# Design review: a nanobody against a Leucobacter tail assembly chaperone

The target is a tail assembly chaperone from Leucobacter.

Target sequence: MTETTRTKSAKKPADHKPANTATVKVKYAGAEFEVPVGAASSARLLRLLEKNAIAAAIERLIGDDGYDRLLDAIEDGFGTDDMEKVAEFLGKALEAAGAKN

Starting nanobody, numbered sequentially along the chain: QVQLVESGGGLVQAGGSLRLSCAASGYTSKIFQMGWYRQAPGKERELVAGIIWSSDATYYADSVKGRFTISRDNAKNTVYLQMNSLKPEDTAVYYCAASLYDYAGLNYWGQGTQVTVSS

Co-folded model of the target and the binder:
């Protein structure tokens, strides 16, 4: 049976970044990431944190390509893609996006 | 594997304050985050507040921002929820939850502590 070769990238909707949303810059591990202002108030983000979906939460904040860049930056800066570094970034991104009490 | 014990629930008048505690024991070396959830009668369980263990970054549901504060004890695997300006709609069973570094999406849950806010 021949597997279909017609799989192609579906057109992604603009993820959680409305056209007029401002961003803040977050520096981590020698790289820079843009995080939408107010993203920490997103019900969808809170649902992901609730489920401990760490990768999906970061992807919502900085996109799929952003997550790959983050992991590369962590490996470059620290020698391994340590989950504590990923968690530290998530905390900085949430703080920058306005996740204050 | 991980055991969570909540305490501090009770009956309080509207406008009052209450402080919940949750102590984690067992295999706690890999805690990624801890949080508080609540479930009122006839409603789905909802997130109240969370804290990322390594960074102390916190996050809150909109309904509690400015009134509730999550914190943790540096010396123990214990998280607290300071609840101020309590309202009758805060009446619920409050659950502590902990998540580990495992990407499986598993949370460990406590048995819950009742908070009742009378008008």

All structures and binding effects described here are computed predictions, and none comes from a laboratory measurement.

## T58V

Binder T58, in CDR2, grazes target A99. In the T58V variant, predicted recognition of the target is better, and it becomes the incumbent.

V58 has only glancing contact with target A99 and K100. Elsewhere, binder S55 gains a hydrogen bond to the target G91 backbone, and the binder Y103 backbone gains one to target N52. Replacing a hydroxyl with a methyl may therefore help by subtly reseating the binder.

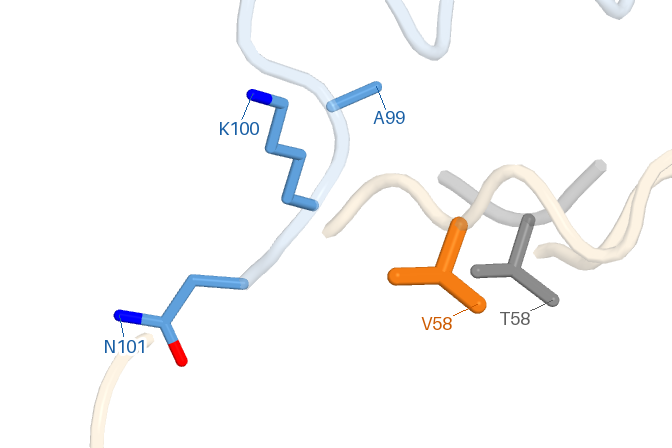
T58V beside target A99, K100 and N101, with the old side chain gray, the new one orange and target residues blue. In every panel, a dashed line is a polar contact in that particular model; the discussion ignores those that don't recur across predictions.

## S99T/L100D/Y101F

In CDR3, S99 rests against target N52, the L100 backbone hydrogen-bonds to it, and Y101 lies on target E84 and A87. The predicted effect on affinity is strongly detrimental, so the incumbent stays.

No reliable pose emerges. A new charge and a branched side chain near target N52 could disturb the loop, but no mutation can be singled out.

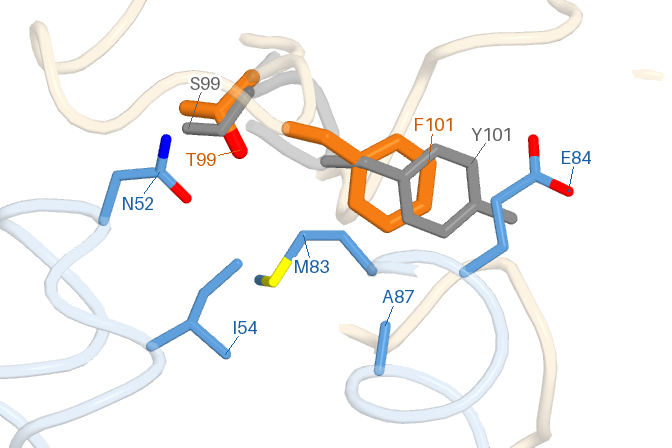
Y101F and S99T with target N52, I54, M83, E84 and A87.

## I52V/Y59F/G105A

In CDR2, I52 meets target G91 and L94, and Y59 covers target L46 and L49. G105, in CDR3, skims target K51 and N52. These mutations are predicted to render the binder far less potent at binding than the incumbent, and are dropped.

The binder's placement is uncertain. Trimming the CDR2 side chains may loosen their fit, or alanine may restrict a turn that glycine allows.

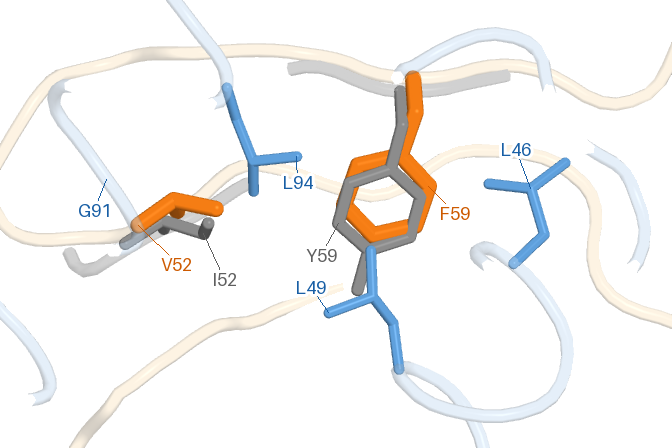
Y59F and I52V with target L46, L49, G91 and L94.

## Y59N

Only binder Y59, the ring over target L46 and L49, changes here. In silico, affinity declines sharply relative to the incumbent, and Y59 stays.

The model cannot settle on a complex. The likely cause is that small, polar asparagine cannot cover these leucines as an aromatic ring does.

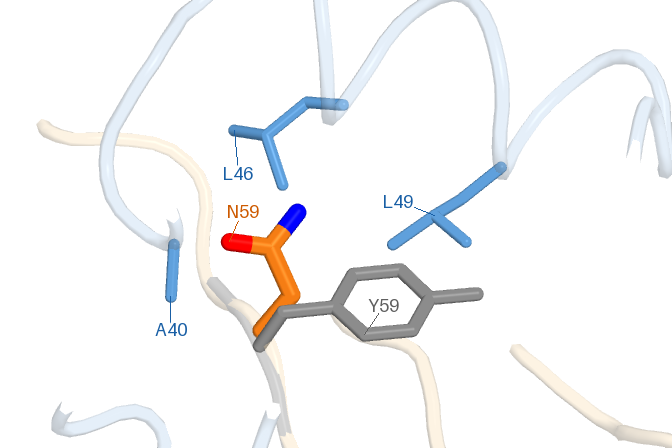
Y59N overlaid on the incumbent's pose, with target A40, L46 and L49.

## S54F/V58T/L106A

All three binder residues make light contact: S54 in CDR2 with target A87 and E88, V58 with target A99 and K100, and L106 in CDR3 with target K51. There is reason to expect that this variant binds more weakly, and it is set aside.

F54 lies against target E84 and E88, T58 brushes target A99 through N101, and A106 has no lasting contact. Binder A57 now meets target G91, but S55 loses its hydrogen bond there. Undoing the favorable T58V plausibly explains part of the decline.

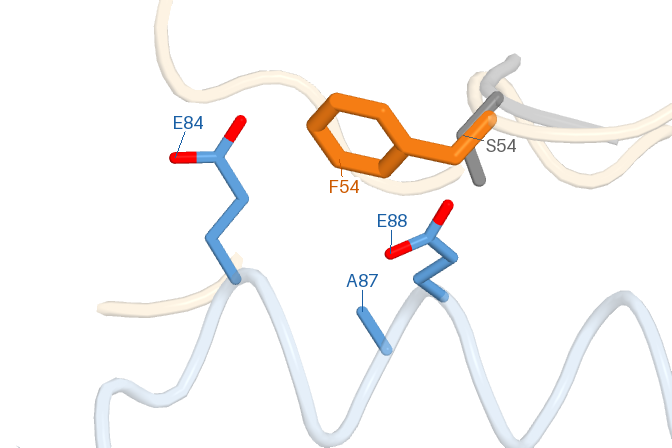
S54F with target E84, A87 and E88.

## Y59F/G105H/N107S

Binder Y59 covers target L46 and L49, while in CDR3, G105 grazes target K51 and N52, and N107 grazes N52. In this variant, predicted recognition of the target is poorer, and the incumbent holds.

There is no dependable pose to interpret. Like I52V/Y59F/G105A, it removes the Y59 hydroxyl and gives position 105 a side chain, and either could be costly.

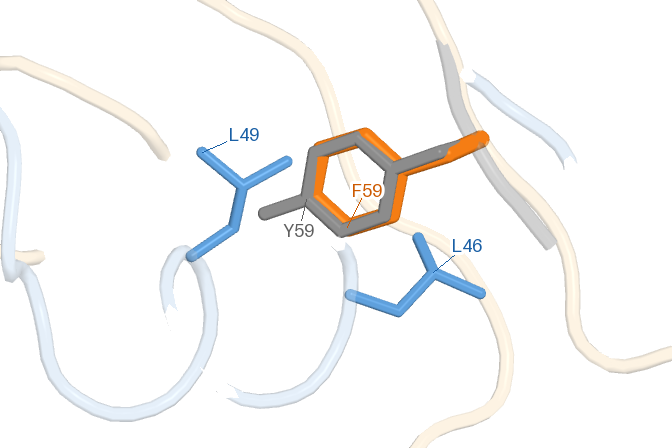
Y59F with target L46 and L49.

## S55L

Binder S55, in CDR2, sits against target G91 and hydrogen-bonds to its backbone. The computed effect on affinity is strongly detrimental, so serine is retained.

The new contacts cannot be assigned reliably. Glycine leaves the target helix open to a close approach, and leucine is probably too bulky for it, besides lacking serine's hydroxyl.

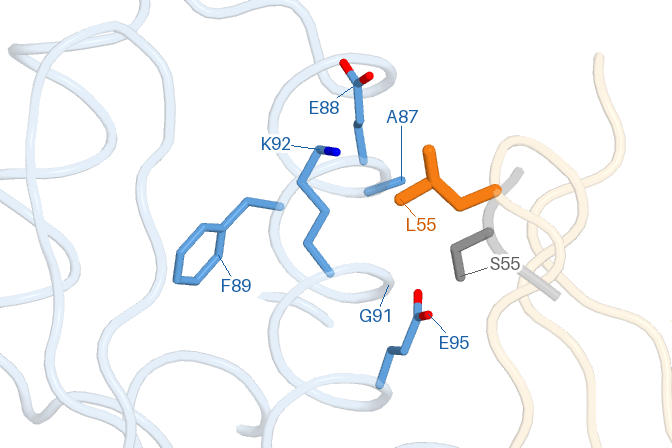
S55L with target A87, E88, G91, K92 and E95.

## S54E/Y103R/A104R

Binder S54 skims target A87 and E88. In CDR3, the Y103 backbone hydrogen-bonds to target N52, which A104 grazes. The mutations are expected to leave the binder far less potent at binding than the incumbent, and are discarded.

The bound arrangement is unresolved. Repulsion is possible, since the glutamate would sit near target E88 and the arginines near target K51.

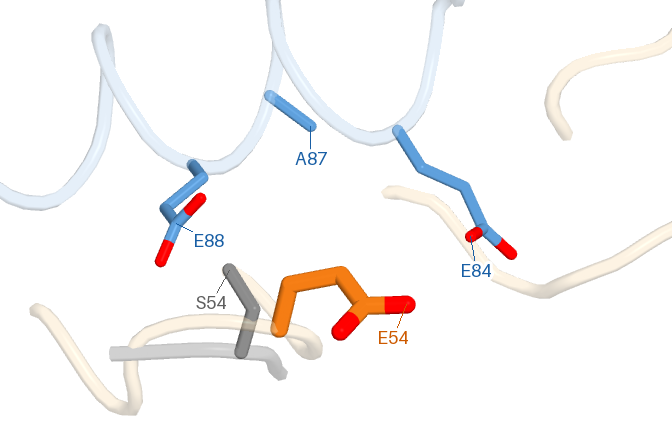
S54E with target E84, A87 and E88.

## I52N/S55Y/D102W

Binder I52 meets target G91 and L94, S55 bonds to the G91 backbone, and D102 in CDR3 has no persistent target contact. In silico, affinity falls far below that of the incumbent, which stays.

No trustworthy complex results. Tyrosine may repeat the crowding suspected for S55L, while asparagine gives up a hydrophobic contact.

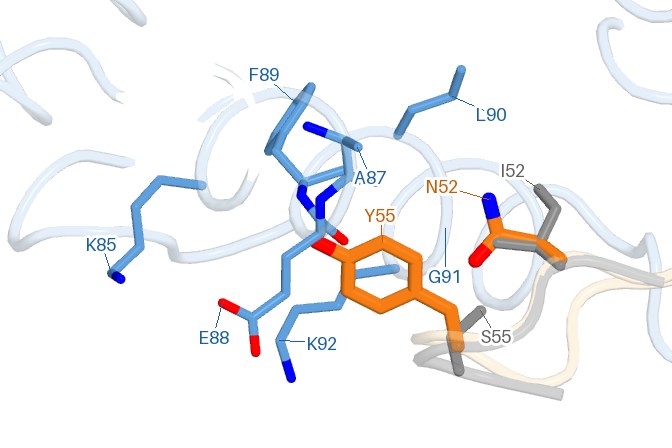
S55Y and I52N overlaid on the incumbent's pose, with target A87, E88, L90, G91 and K92.

## V58Q/Y59W/Y103H

Binder V58 brushes target A99 and K100, Y59 covers target L46 and L49, and the Y103 backbone bonds to target N52. There is reason to expect stronger binding from this variant, and it becomes the incumbent.

Q58 forms backbone-to-backbone hydrogen bonds with target A99 and K100 and leans on K100. W59 and H103 keep their predecessors' contacts. Binder S99 gains a hydrogen bond to target N52, while framework Y37 and L47 lose their packing against target E50 and L46, respectively. The broader indole may cover the leucines better, though its effect is not isolated.

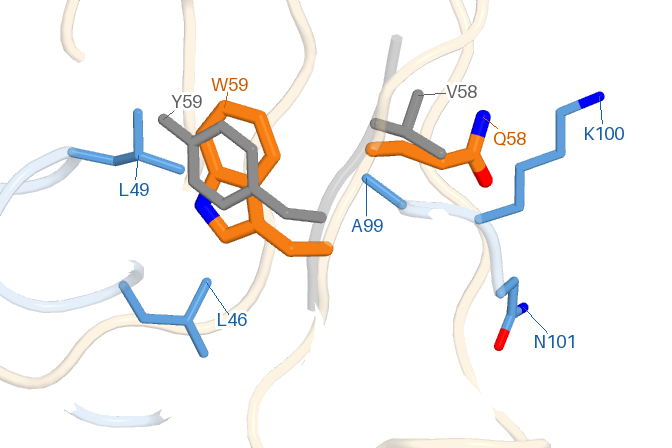
Y59W and V58Q with target L46, L49, A99, K100 and N101.

## Q58V

Binder Q58 pairs with the backbone of target A99 and K100. In the Q58V variant, predicted recognition of the target is intact, about level with the incumbent, which keeps Q58.

V58 retains the backbone bond to A99 and lies against target K100 and N101. Main-chain pairing apparently suits either side chain, which suggests that the preceding gain comes from Y59W, Y103H or both.

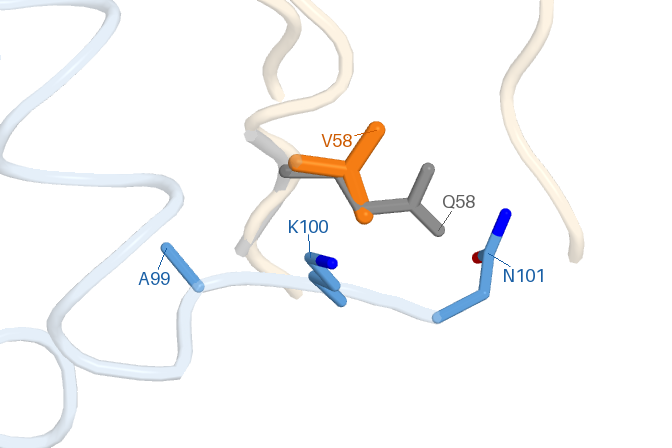
Q58V with target A99, K100 and N101.

## Q58V/S99G/H103S

Binder Q58 pairs with target A99 and K100, while S99 and the H103 backbone hydrogen-bond to target N52. The predicted effect on affinity is strongly beneficial, and all three mutations enter the incumbent.

V58 and S103 keep those backbone bonds, and G99 only grazes N52. The binder G105 backbone gains a bond to N52, framework Y60 gains one to target N101, and Y37 again meets target E50. Since Q58V alone is neutral, the smaller CDR3 residues probably matter, perhaps by letting the loop close around N52.

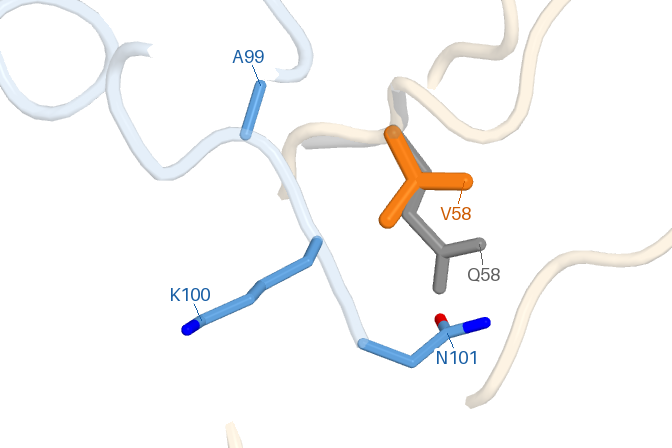
Q58V, as part of Q58V/S99G/H103S, with target A99, K100 and N101.

## L100F/Y101F/L106Y

In CDR3, the L100 backbone bonds to target N52, Y101 lies on target M83 and E84, and L106 meets target E50. The mutations are predicted to render the binder far less potent at binding than the incumbent, and are not kept.

Those contacts survive. F101 also reaches target A87, Y106 reaches target K51 and N52, and binder Y37 bonds to the E50 backbone, while binder D56 slips off target E95. The contacts do not explain so large a loss.

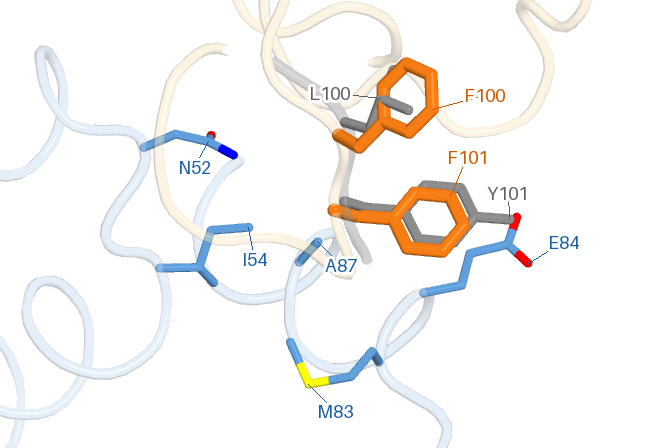
Y101F and L100F with target N52, I54, M83, E84 and A87.

## A57D/L100W/G105N

Binder A57, in CDR2, sits against target L94 and E95. The L100 and G105 backbones bond to target N52, and G105 also pairs with the target K51 backbone. In silico, affinity declines steeply, leaving the incumbent in place.

The model cannot place the binder with confidence. Aspartate likely suits neither hydrophobic L94 nor acidic E95, and the larger CDR3 residues may distort that loop.

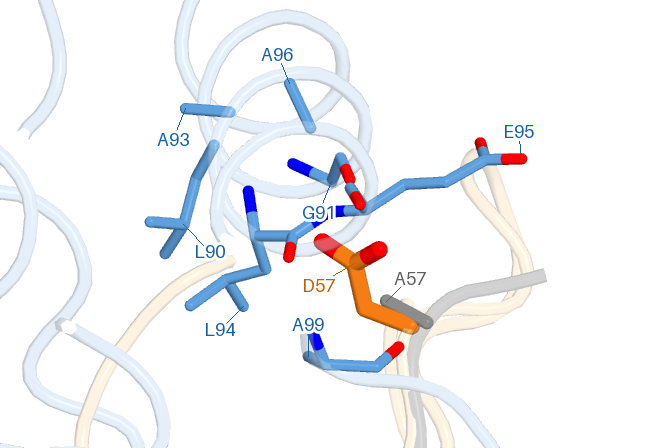
A57D overlaid on the incumbent's pose, with target L90, G91, L94 and E95.

## Q33L/Y101M/L106M

Binder Q33, in CDR1, hydrogen-bonds to target N52 and the L49 backbone. Y101 lies on target M83 and E84, and L106 on target E50. There is reason to expect much weaker binding, and the variant is dropped.

Its pose is in doubt. Leucine cannot make glutamine's side-chain hydrogen bonds, a plausible cause, although the flexible methionines may contribute.

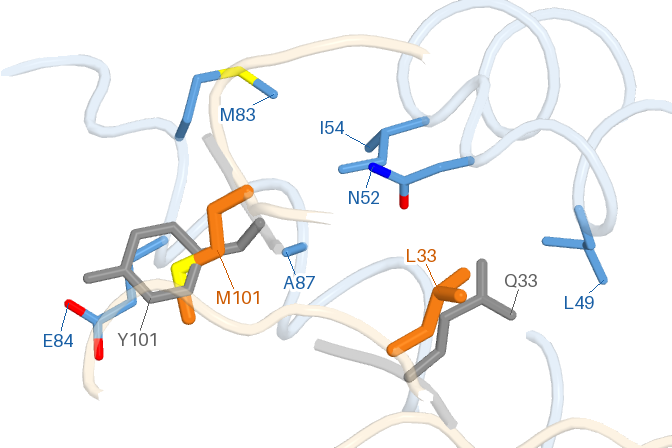
Y101M and Q33L with target L49, N52, M83 and E84.

## F32I/S55F/G105Y

Binder F32, in CDR1, nestles among target I54, A87 and L90. S55 sits against target G91, and the G105 backbone bonds to target K51 and N52. In this variant, predicted recognition is far poorer, and the incumbent stands.

I32 no longer reaches L90, F55 lies on target E88 and G91, and Y105 loses the backbone bonds. Binder I52, A57 and W59 gain helix contacts, but D56 leaves target E95 and Y60 loses its bond to target N101. The added bulk may shift the binder, trading hydrogen bonds for less useful packing.

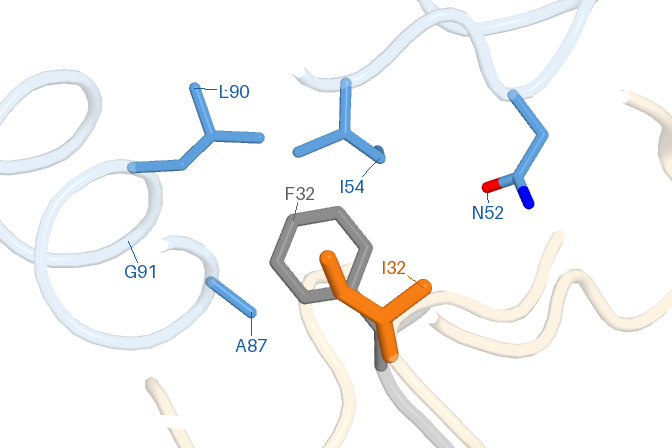
F32I with target N52, I54, A87, L90 and G91.

## N107F

Binder N107, in CDR3, has no stable target contact in the incumbent. The predicted effect of N107F on affinity is detrimental, so asparagine stays.

F107 lies against target E50 and N52, binder L106 loses its contact with E50, and the G105 bond to N52 shifts to that residue's backbone. The ring seems to displace better interactions made by its neighbors.

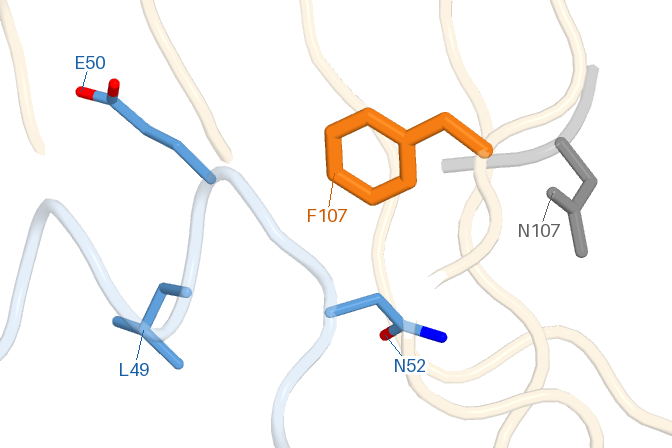
N107F with target L49, E50 and N52.

## T58V/Y59W/S99G/Y103S

The best design overall is the Q58V/S99G/H103S variant, which differs from the start by T58V/Y59W/S99G/Y103S. It is predicted to bind far better than the starting nanobody, with a confidently modelled interface.

Final sequence: QVQLVESGGGLVQAGGSLRLSCAASGYTSKIFQMGWYRQAPGKERELVAGIIWSSDAVWYADSVKGRFTISRDNAKNTVYLQMNSLKPEDTAVYYCAAGLYDSAGLNYWGQGTQVTVSS

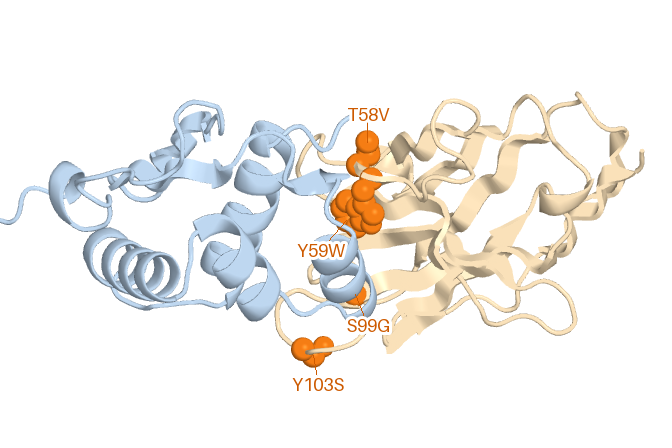
The final complex, with the target pale blue, the binder pale orange and side chains that differ from the start as orange spheres.

## What this target wants from a binder

The predictions favor hydrogen bonds around target N52, supplied by binder Q33 and the backbone at 100, 103 and 105. Small residues appear to suit this loop, with glycine at 99 and 105 and serine at 103, though these are only tested in combinations.

They also favor hydrophobic cover for the target's helices: a large aromatic at binder 59 over L46 and L49, binder F32 against I54, A87 and L90, binder I52 against G91 and L94, and binder Y101 against M83 and E84. Binder 55 and 57 are best kept small, and either valine or glutamine at 58 supports backbone pairing with target A99 and K100.

The clearest things to avoid are a small polar residue at binder 59, bulk at 55 and phenylalanine at 107. Combined mutations also argue, less firmly, against enlarging 100 or 105, removing the Q33 amide, or placing acids near target E88 and E95.